The target was a YbjN domain-containing protein from Betaproteobacteria.

Target sequence: MSLIDIAQACLDDMQLPATRVPNLPVINLPIDSENGKLNMFVHSHEEAHRIFVYTRPQDLLVPIERIGALTEFLTRANYGLPLGNFEIDMNDGEMNFKNSLDIGDGVLTIKMVQTLIVFSLECLNRYLPGIREVVGGTDPKAAIEAIDGPTKVVIK

Starting binder sequence: MFDEDEEEEAEELLDALVELIEAVDGGDAEEFGIDPDDLLFLAKMFARFFEFNGPPSGDAAPYILLYRRARDYRRELARR

Co-folded model of the target and the binder:
């Protein structure tokens, strides 16, 4: 069973409306989270034995003048995360949460995929209000403190 | 670098990326059932993969072009 088949089985078990992107080893699904609408992509590299989960907020546009502030916010959010991290392309403001696993000679299980998916959703959902505030002009230190407190101490 | 099986998989990905770029350039991205913004994200994701691992045939120019297109598209959106 291929890695992408295992990922599809996991998404089916979670009752998520996942669809295969035509001609690509990618599954796409829209997700309604508590703090906003998201798009998730699950990508497999079958021969390399790697799987990737990318989660993106829907309808987020980042003005060029806010990219630096958002980069600071995401860097602060990343520090100490146990799985995955936020990424931003500083040339255009495109950001996502990337989570991945290299299984080596092992076997990918549905629970391993579920962990990648659930943590990615929870993490982006947690920080999405801060992301929007920073894009709207809020100081990134203030925005991160509103979510994690004055000093980030606990990682899930 | 790629071994033989990884090189074959990478060439198939390159062919798919070329189709994606042509769909975006021709205004046909909806034929793939994907929002154009998501399609450009996927193109960046795959181009970054080849930048990191090297291209399967040793020619990096197509991957650099994909990355530049995705970057330029996003810059136009952000300029508002």
């Amino acid at each position: 069973m291929s890695l992408i088949d295992i990922a599809q089985a996991c998404l089916d078990d979670m009752q998520l409306p996942a669809t295969r992107v035509p001609n690509l080893p990618v599954i796409n699904l829209p997700i309604d989270s508590e703090n906003g609408k998201l798009n998730m992509f699950v990508h497999s590299h079958e021969e390399a034995h790697r799987i990737f989960v990318y989660t993106r907020p829907q309808d987020l546009l980042v003005p060029i003048e806010r990219i630096g502030a958002l980069t600071e916010f995401l860097t602060r959010a990343n520090y100490g995360l146990p799985l995955g991290n936020f990424e931003i392309d500083m040339n255009d403001g495109e950001m996502n949460f990337k989570n991945s696993l290299d299984i080596g000679d092992g076997v990918l299980t549905i629970k391993m995929v579920q962990t990648l998916i659930v943590f990615s959703l929870e993490c982006l959902n947690r920080y999405l209000p801060g992301i929007r505030e920073v894009v709207g002009g809020t100081d990134p230190k203030a925005a991160i403190e509103a979510i994690d407190g004055p000093t980030k101490v606990v990682i899930k | 670098m790629f071994d033989e099986d990884e090189e074959e998989e990478a060439e198939e990905l390159l062919d798919a990326l070329v189709e994606l770029i042509e769909a975006v350039d021709g205004g046909d991205a909806e034929e793939f059932g994907i929002d154009p913004d998501d399609l450009l994200f996927l193109a960046k994701m795959f181009a970054r993969f080849f930048e990191f691992n090297g291209p399967p045939s040793g020619d990096a120019a197509p991957y650099i072009l994909l990355y530049r297109r995705a970057r330029d598209y996003r810059r136009e959106l952000a300029r508002r």

Every structure described here was predicted, and every binding outcome was inferred from those predictions rather than measured.

## Mutant 1: positions 37 and 45

The first mutant changed aspartate 37 to serine and methionine 45 to phenylalanine in the binder's second helix. The starting design had no reliable pose, so neither residue had assignable contacts. The mutant underperformed in silico and was discarded. It also lacked a dependable pose, leaving the decline unexplained.

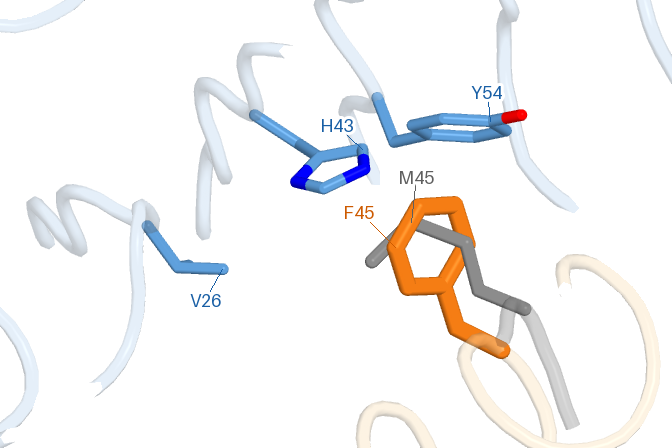
Methionine 45 to phenylalanine near target Val26, His43 and Tyr54, with the old side chain gray, the new one orange and target residues blue. Only one of the repeated predictions is pictured each time, with dashes for its possible hydrogen bonds; the description keeps to bonds found in a majority of the models.

## Mutant 2: position 42

Leucine 42 to phenylalanine enlarged a second-helix side chain with no established partners. This underperformed the starting design in silico, and no trustworthy pose emerged to suggest why.

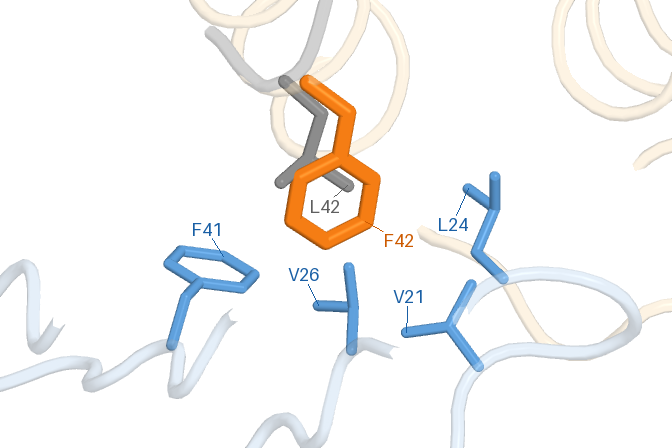
Leucine 42 to phenylalanine, with target Val21, Leu24, Val26 and Phe41.

## Mutant 3: position 6

Glutamate 6 to alanine removed a first-helix charge whose contacts were likewise unknown. In silico, the mutant roughly matched the starting design, which remained the running best. The binder's placement was still uncertain.

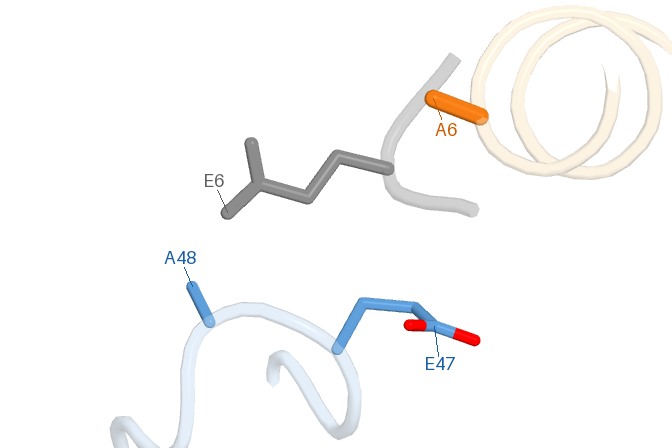
Glutamate 6 to alanine beside target Glu47 and Ala48.

## Mutant 4: position 38

Aspartate 38 to glutamine altered another second-helix residue without defined contacts. The mutant outperformed the starting design by a wide margin in silico and became the running best. A confident pose appeared, with binder Gln38 hydrogen-bonding to target Asn28 and packing against target Asn39 and Phe41. A longer, neutral amide probably suited this polar and aromatic strand surface better than a short carboxylate, which is costly to bury.

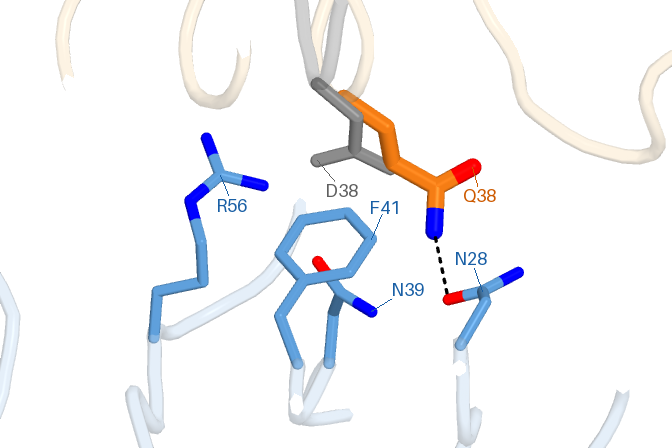
Aspartate 38 to glutamine among target Asn28, Asn39, Phe41 and Arg56.

## Mutant 5: positions 13 and 41

Leucine 13 to proline was combined with phenylalanine 41 to glutamine. In the first helix, binder Leu13 had touched target Leu24; in the second, binder Phe41 had rested on target Phe41, Tyr54, Arg56, Glu94 and Asn96. The pair underperformed severely in silico and was rejected. The pose became unreliable, perhaps because proline disrupted the helix, because the aromatic packing disappeared, or both.

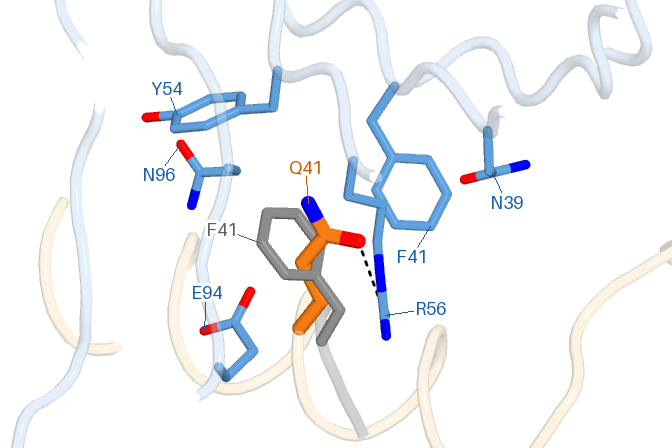
Phenylalanine 41 to glutamine, facing target Asn39, Phe41, Tyr54, Arg56, Glu94 and Asn96.

## Mutant 6: position 32

Phenylalanine 32 to tyrosine added a hydroxyl to a binder loop residue lying against target Pro22. It underperformed in silico and was not kept. The tyrosine preserved that contact, so the local packing offered no explanation. Elsewhere, binder Phe49 left target His43, and binder Tyr67 stopped packing on target Asp89.

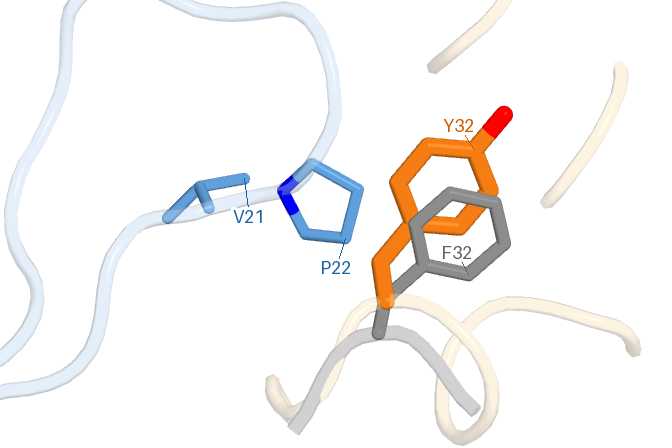
Phenylalanine 32 to tyrosine beside target Val21 and Pro22.

## Mutant 7: positions 32 and 34

The same binder loop received phenylalanine 32 to asparagine and isoleucine 34 to valine. The original residues had touched target Pro22 and Asn28, respectively. In silico this mutant greatly underperformed the running best and was dropped. No reliable pose remained, suggesting that the loop needed hydrophobic bulk at one or both positions.

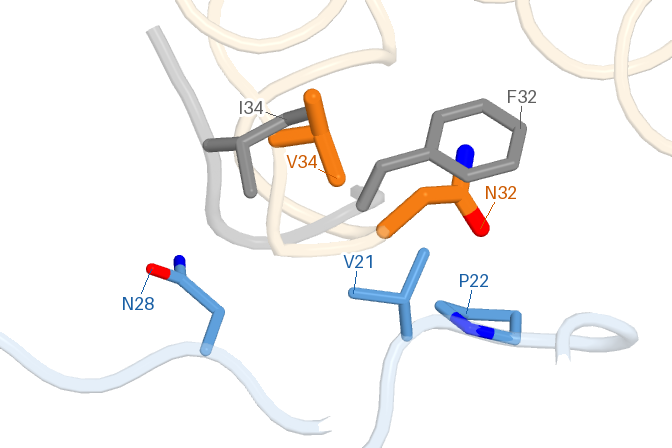
Phenylalanine 32 to asparagine and isoleucine 34 to valine, with target Val21, Pro22 and Asn28.

## Mutant 8: position 36

Proline 36 to isoleucine replaced a second-helix residue that made no consistent target contact. The mutant outperformed the running best in silico and took its place. Isoleucine also stayed clear of the target, although binder Glu6 gained packing on target Ala48 and binder Met45 lost target His43. Any benefit was probably indirect, perhaps a backbone adjustment just before binder Gln38.

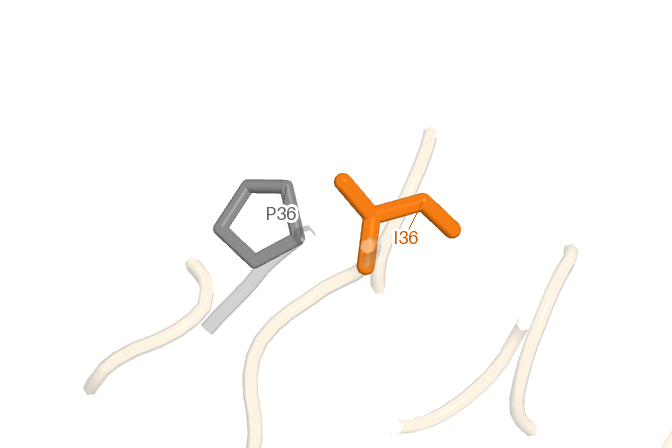
Proline 36 to isoleucine, with no target residue close enough to draw.

## Mutant 9: positions 13 and 49

Leucine 13 to asparagine accompanied phenylalanine 49 to leucine. By then, binder Leu13 lay against target Pro25, and binder Phe49 against target His45. Together the mutations outperformed in silico, giving a new running best. Binder Asn13 retained its neighbor, whereas Leu49 made no persistent contact. Binder Phe46 gained target Leu24, binder Arg74 gained target Leu61, and a backbone hydrogen bond linked binder Glu6 to target His45. The helices may have settled more closely, but neither mutation could be credited alone.

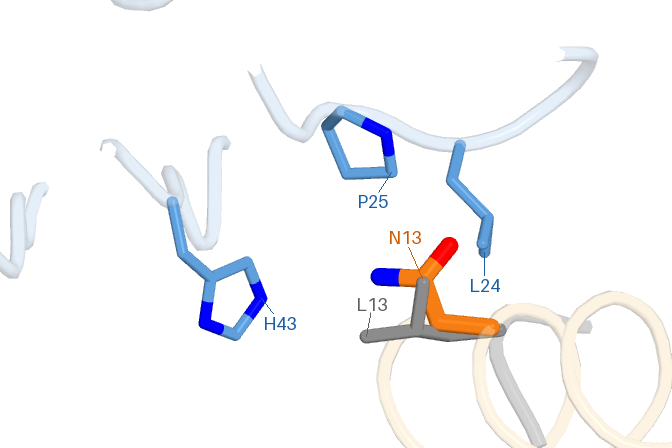
Leucine 13 to asparagine near target Leu24, Pro25 and His43.

## Mutant 10: position 9

Glutamate 9 to alanine shortened a first-helix residue that had packed along target His45, Glu46 and Glu47, hydrogen-bonding to the histidine and to both glutamates' backbones. Performance in silico was essentially unchanged, and the running best stood. Alanine touched only target Glu47. Removing a negative charge beside the target's acids may have offset the lost bonds.

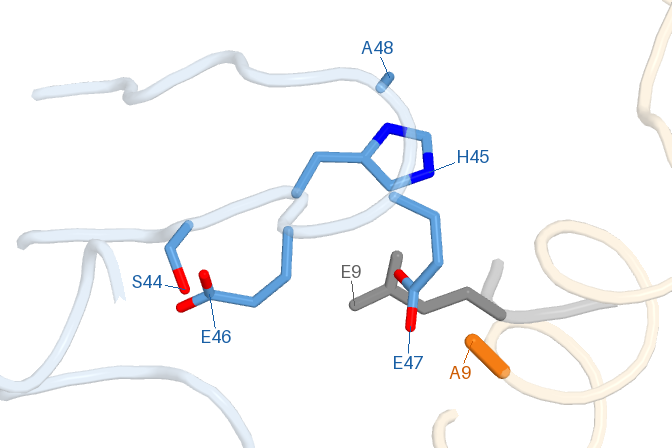
Glutamate 9 to alanine alongside target Ser44, His45, Glu46, Glu47 and Ala48.

## Mutant 11: positions 24 and 53

Valine 24 to methionine, in the first helix, was paired with asparagine 53 to leucine, in the second. Neither original residue had consistently touched the target. The mutant underperformed heavily in silico and was set aside. Binder Met24 remained off the interface, but Leu53 packed on target His45, Ala48, Arg50 and Phe52, and the pose shifted. The new hydrophobic contact may have drawn the binder into a poorer arrangement, although methionine could also have contributed.

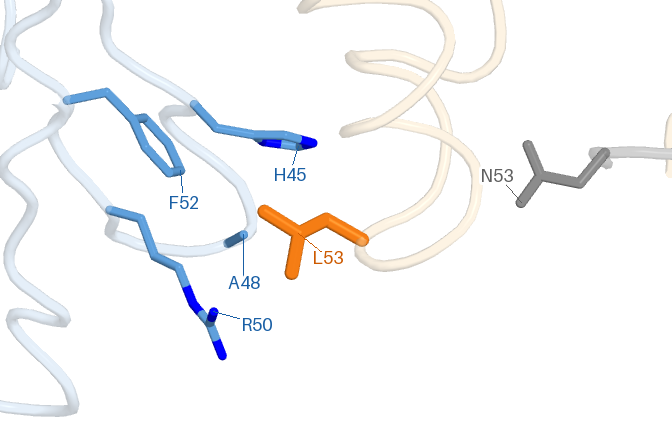
Asparagine 53 to leucine near target His45, Ala48, Arg50 and Phe52, with the earlier binder superimposed on the mutant's pose.

## Mutant 12: positions 5 and 71

This mutant carried aspartate 5 to tyrosine and arginine 71 to alanine. Binder Asp5, in the first helix, had touched the like-charged target Glu47; binder Arg71, in the third, had packed on target Asn91 and Asp92. The combination underperformed in silico and was abandoned. Tyrosine kept its contact without the repulsion, but alanine only grazed target Asp92, and binder Arg74 lost target Leu60 and Leu61. Loosening the third helix plausibly outweighed any relief.

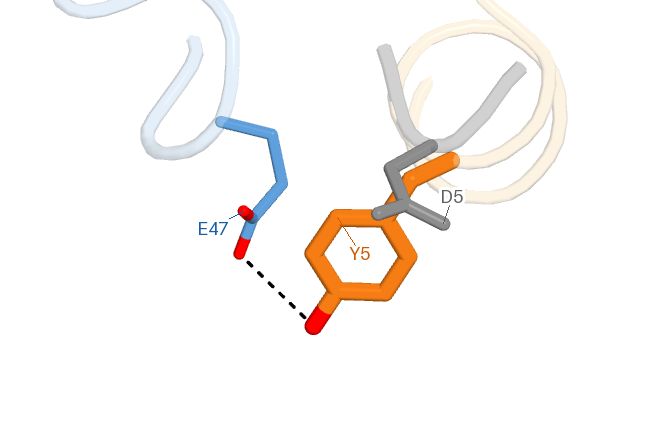
Aspartate 5 to tyrosine next to target Glu47.

## Mutant 13: positions 44 and 77

Lysine 44 to glutamate came with leucine 77 to phenylalanine. From the second helix, binder Lys44 had formed salt bridges with target Asp89, Asp92 and Glu94; from the third, Leu77 had touched target Leu61. The result sharply underperformed in silico and was not retained. Binder Glu44 faced the like charge of target Asp89, Phe77 had no stable partner, and binder Tyr67 lost its hydrogen bond to target Asp89. Charge reversal at this acidic patch was a likely cause, though it was not tested alone.

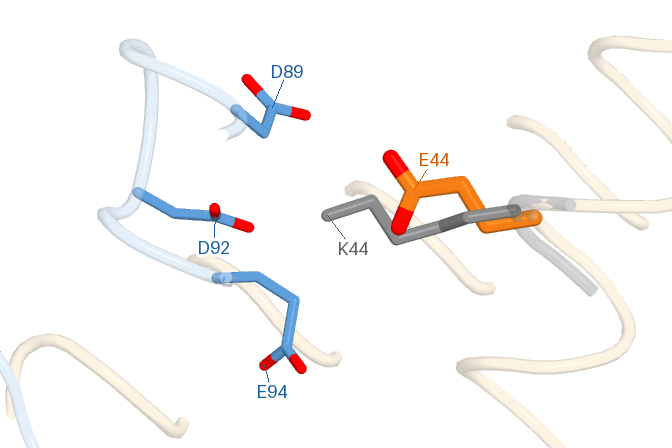
Lysine 44 to glutamate opposite target Asp89, Asp92 and Glu94.

## Mutant 14: positions 41 and 45

The second helix received phenylalanine 41 to arginine and methionine 45 to valine. Both binder residues had packed on target Tyr54, with the phenylalanine also covering target Phe41, Arg56, Glu94 and Asn96. The running best stayed, as the mutant underperformed it markedly in silico. Valine still reached target Tyr54, but binder Arg41 touched only the like-charged target Arg56, which lost its salt bridge to binder Asp37. As in mutant 5, loss of the aromatic ring was a plausible but unisolated cause.

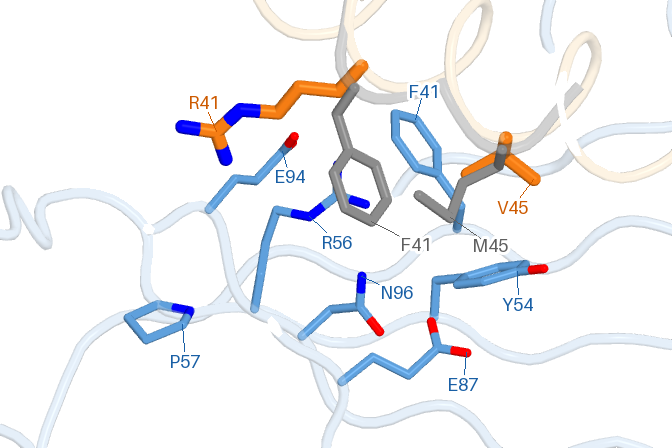
Phenylalanine 41 to arginine and methionine 45 to valine, with target Phe41, Tyr54, Arg56, Pro57, Glu87, Glu94 and Asn96.

## Mutant 15: position 75

Arginine 75 to glutamate reversed a third-helix charge. The arginine had hydrogen-bonded to the backbone of target Asn91 and packed on target Asp92. In silico, the mutant underperformed, so arginine was retained. Glutamate made no lasting contact, and binder Tyr67 lost its hydrogen bond to target Asn91. The acidic target loop probably disfavored a side chain that shared its charge and could not donate a hydrogen bond.

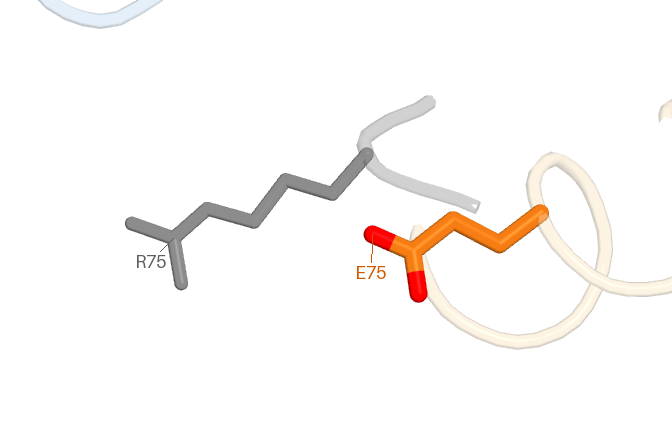
Arginine 75 to glutamate, with the earlier binder superimposed on the mutant's pose and no target residue close enough to draw.

## Mutant 16: positions 32 and 55

Phenylalanine 32 to tyrosine returned, now with proline 55 to alanine. Of these binder loop residues, Phe32 only brushed target Pro22, and Pro55 had no regular contact. This pairing outperformed in silico and became the running best. Both positions stayed peripheral, while binder Ala16 gained target Asn23 and binder Gln38 regained packing on target Asn39. Tyrosine alone had underperformed in an earlier background, so the gain could have reflected the alanine, the intervening mutations or their combination.

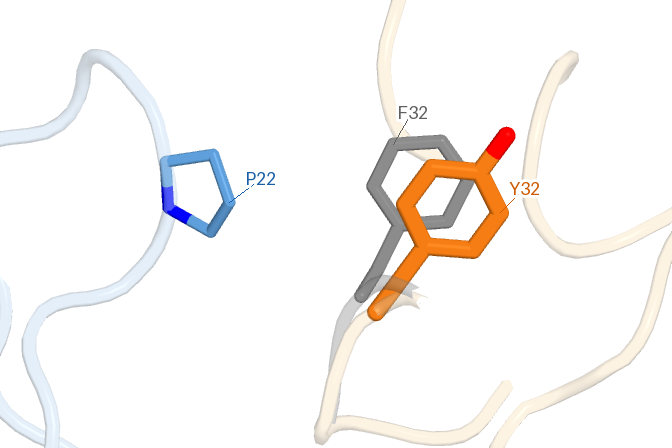
Phenylalanine 32 to tyrosine near target Pro22.

## Mutant 17: position 64

Isoleucine 64 to glutamate placed a charge at a third-helix position with no sustained target contact. The mutant underperformed in silico and was discarded. Glutamate also stayed away from the target, so the contacts did not explain the result.

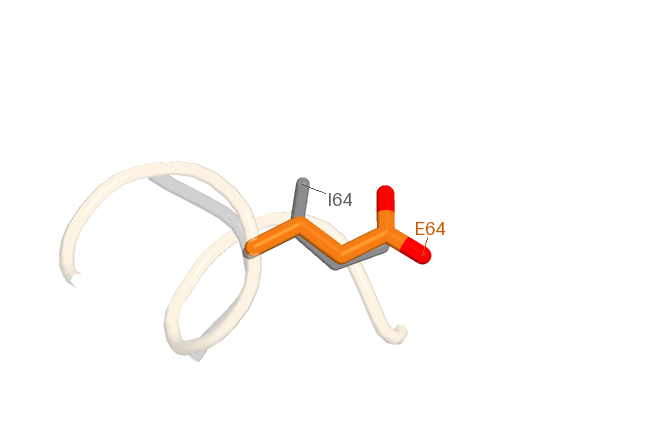
Isoleucine 64 to glutamate, with no target residue within drawing range.

## The design and its target

Mutant 16 was the overall best, with a confidently predicted interface, and far outperformed the starting design in silico. It carried Asn13, Tyr32, Ile36, Gln38, Leu49 and Ala55.

Final binder sequence: MFDEDEEEEAEENLDALVELIEAVDGGDAEEYGIDIDQLLFLAKMFARLFEFNGAPSGDAAPYILLYRRARDYRRELARR

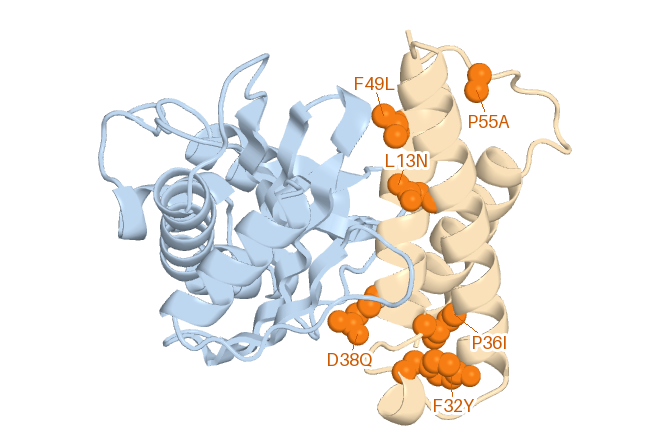
The final complex, with the target pale blue, the binder pale orange and side chains differing from the start shown as orange spheres.

The predictions favored a second helix laid across the target's strands. The clearest preference was for glutamine over aspartate at binder position 38, where it hydrogen-bonded to target Asn28 and Asn39. Beside it, binder Phe41 supplied an aromatic ring against target Phe41 and Tyr54, flanked by hydrophobic binder Ile34, Leu42, Met45 and Phe46, while binder Asp37 paired with target Arg56.

Around target Asp89, Asn91, Asp92 and Glu94, the predictions favored positive charges and hydrogen-bond donors, provided by binder Lys44, Tyr67, Arg71, Arg74 and Arg75. Binder position 9, by contrast, tolerated alanine.

The models disfavored acids facing that acidic patch, polar replacements for binder Phe41, proline at binder position 13, smaller side chains at binder positions 32 and 34, and leucine at binder position 53. Of these warnings, only the acid at position 75 was tested alone; the others rested on paired mutations.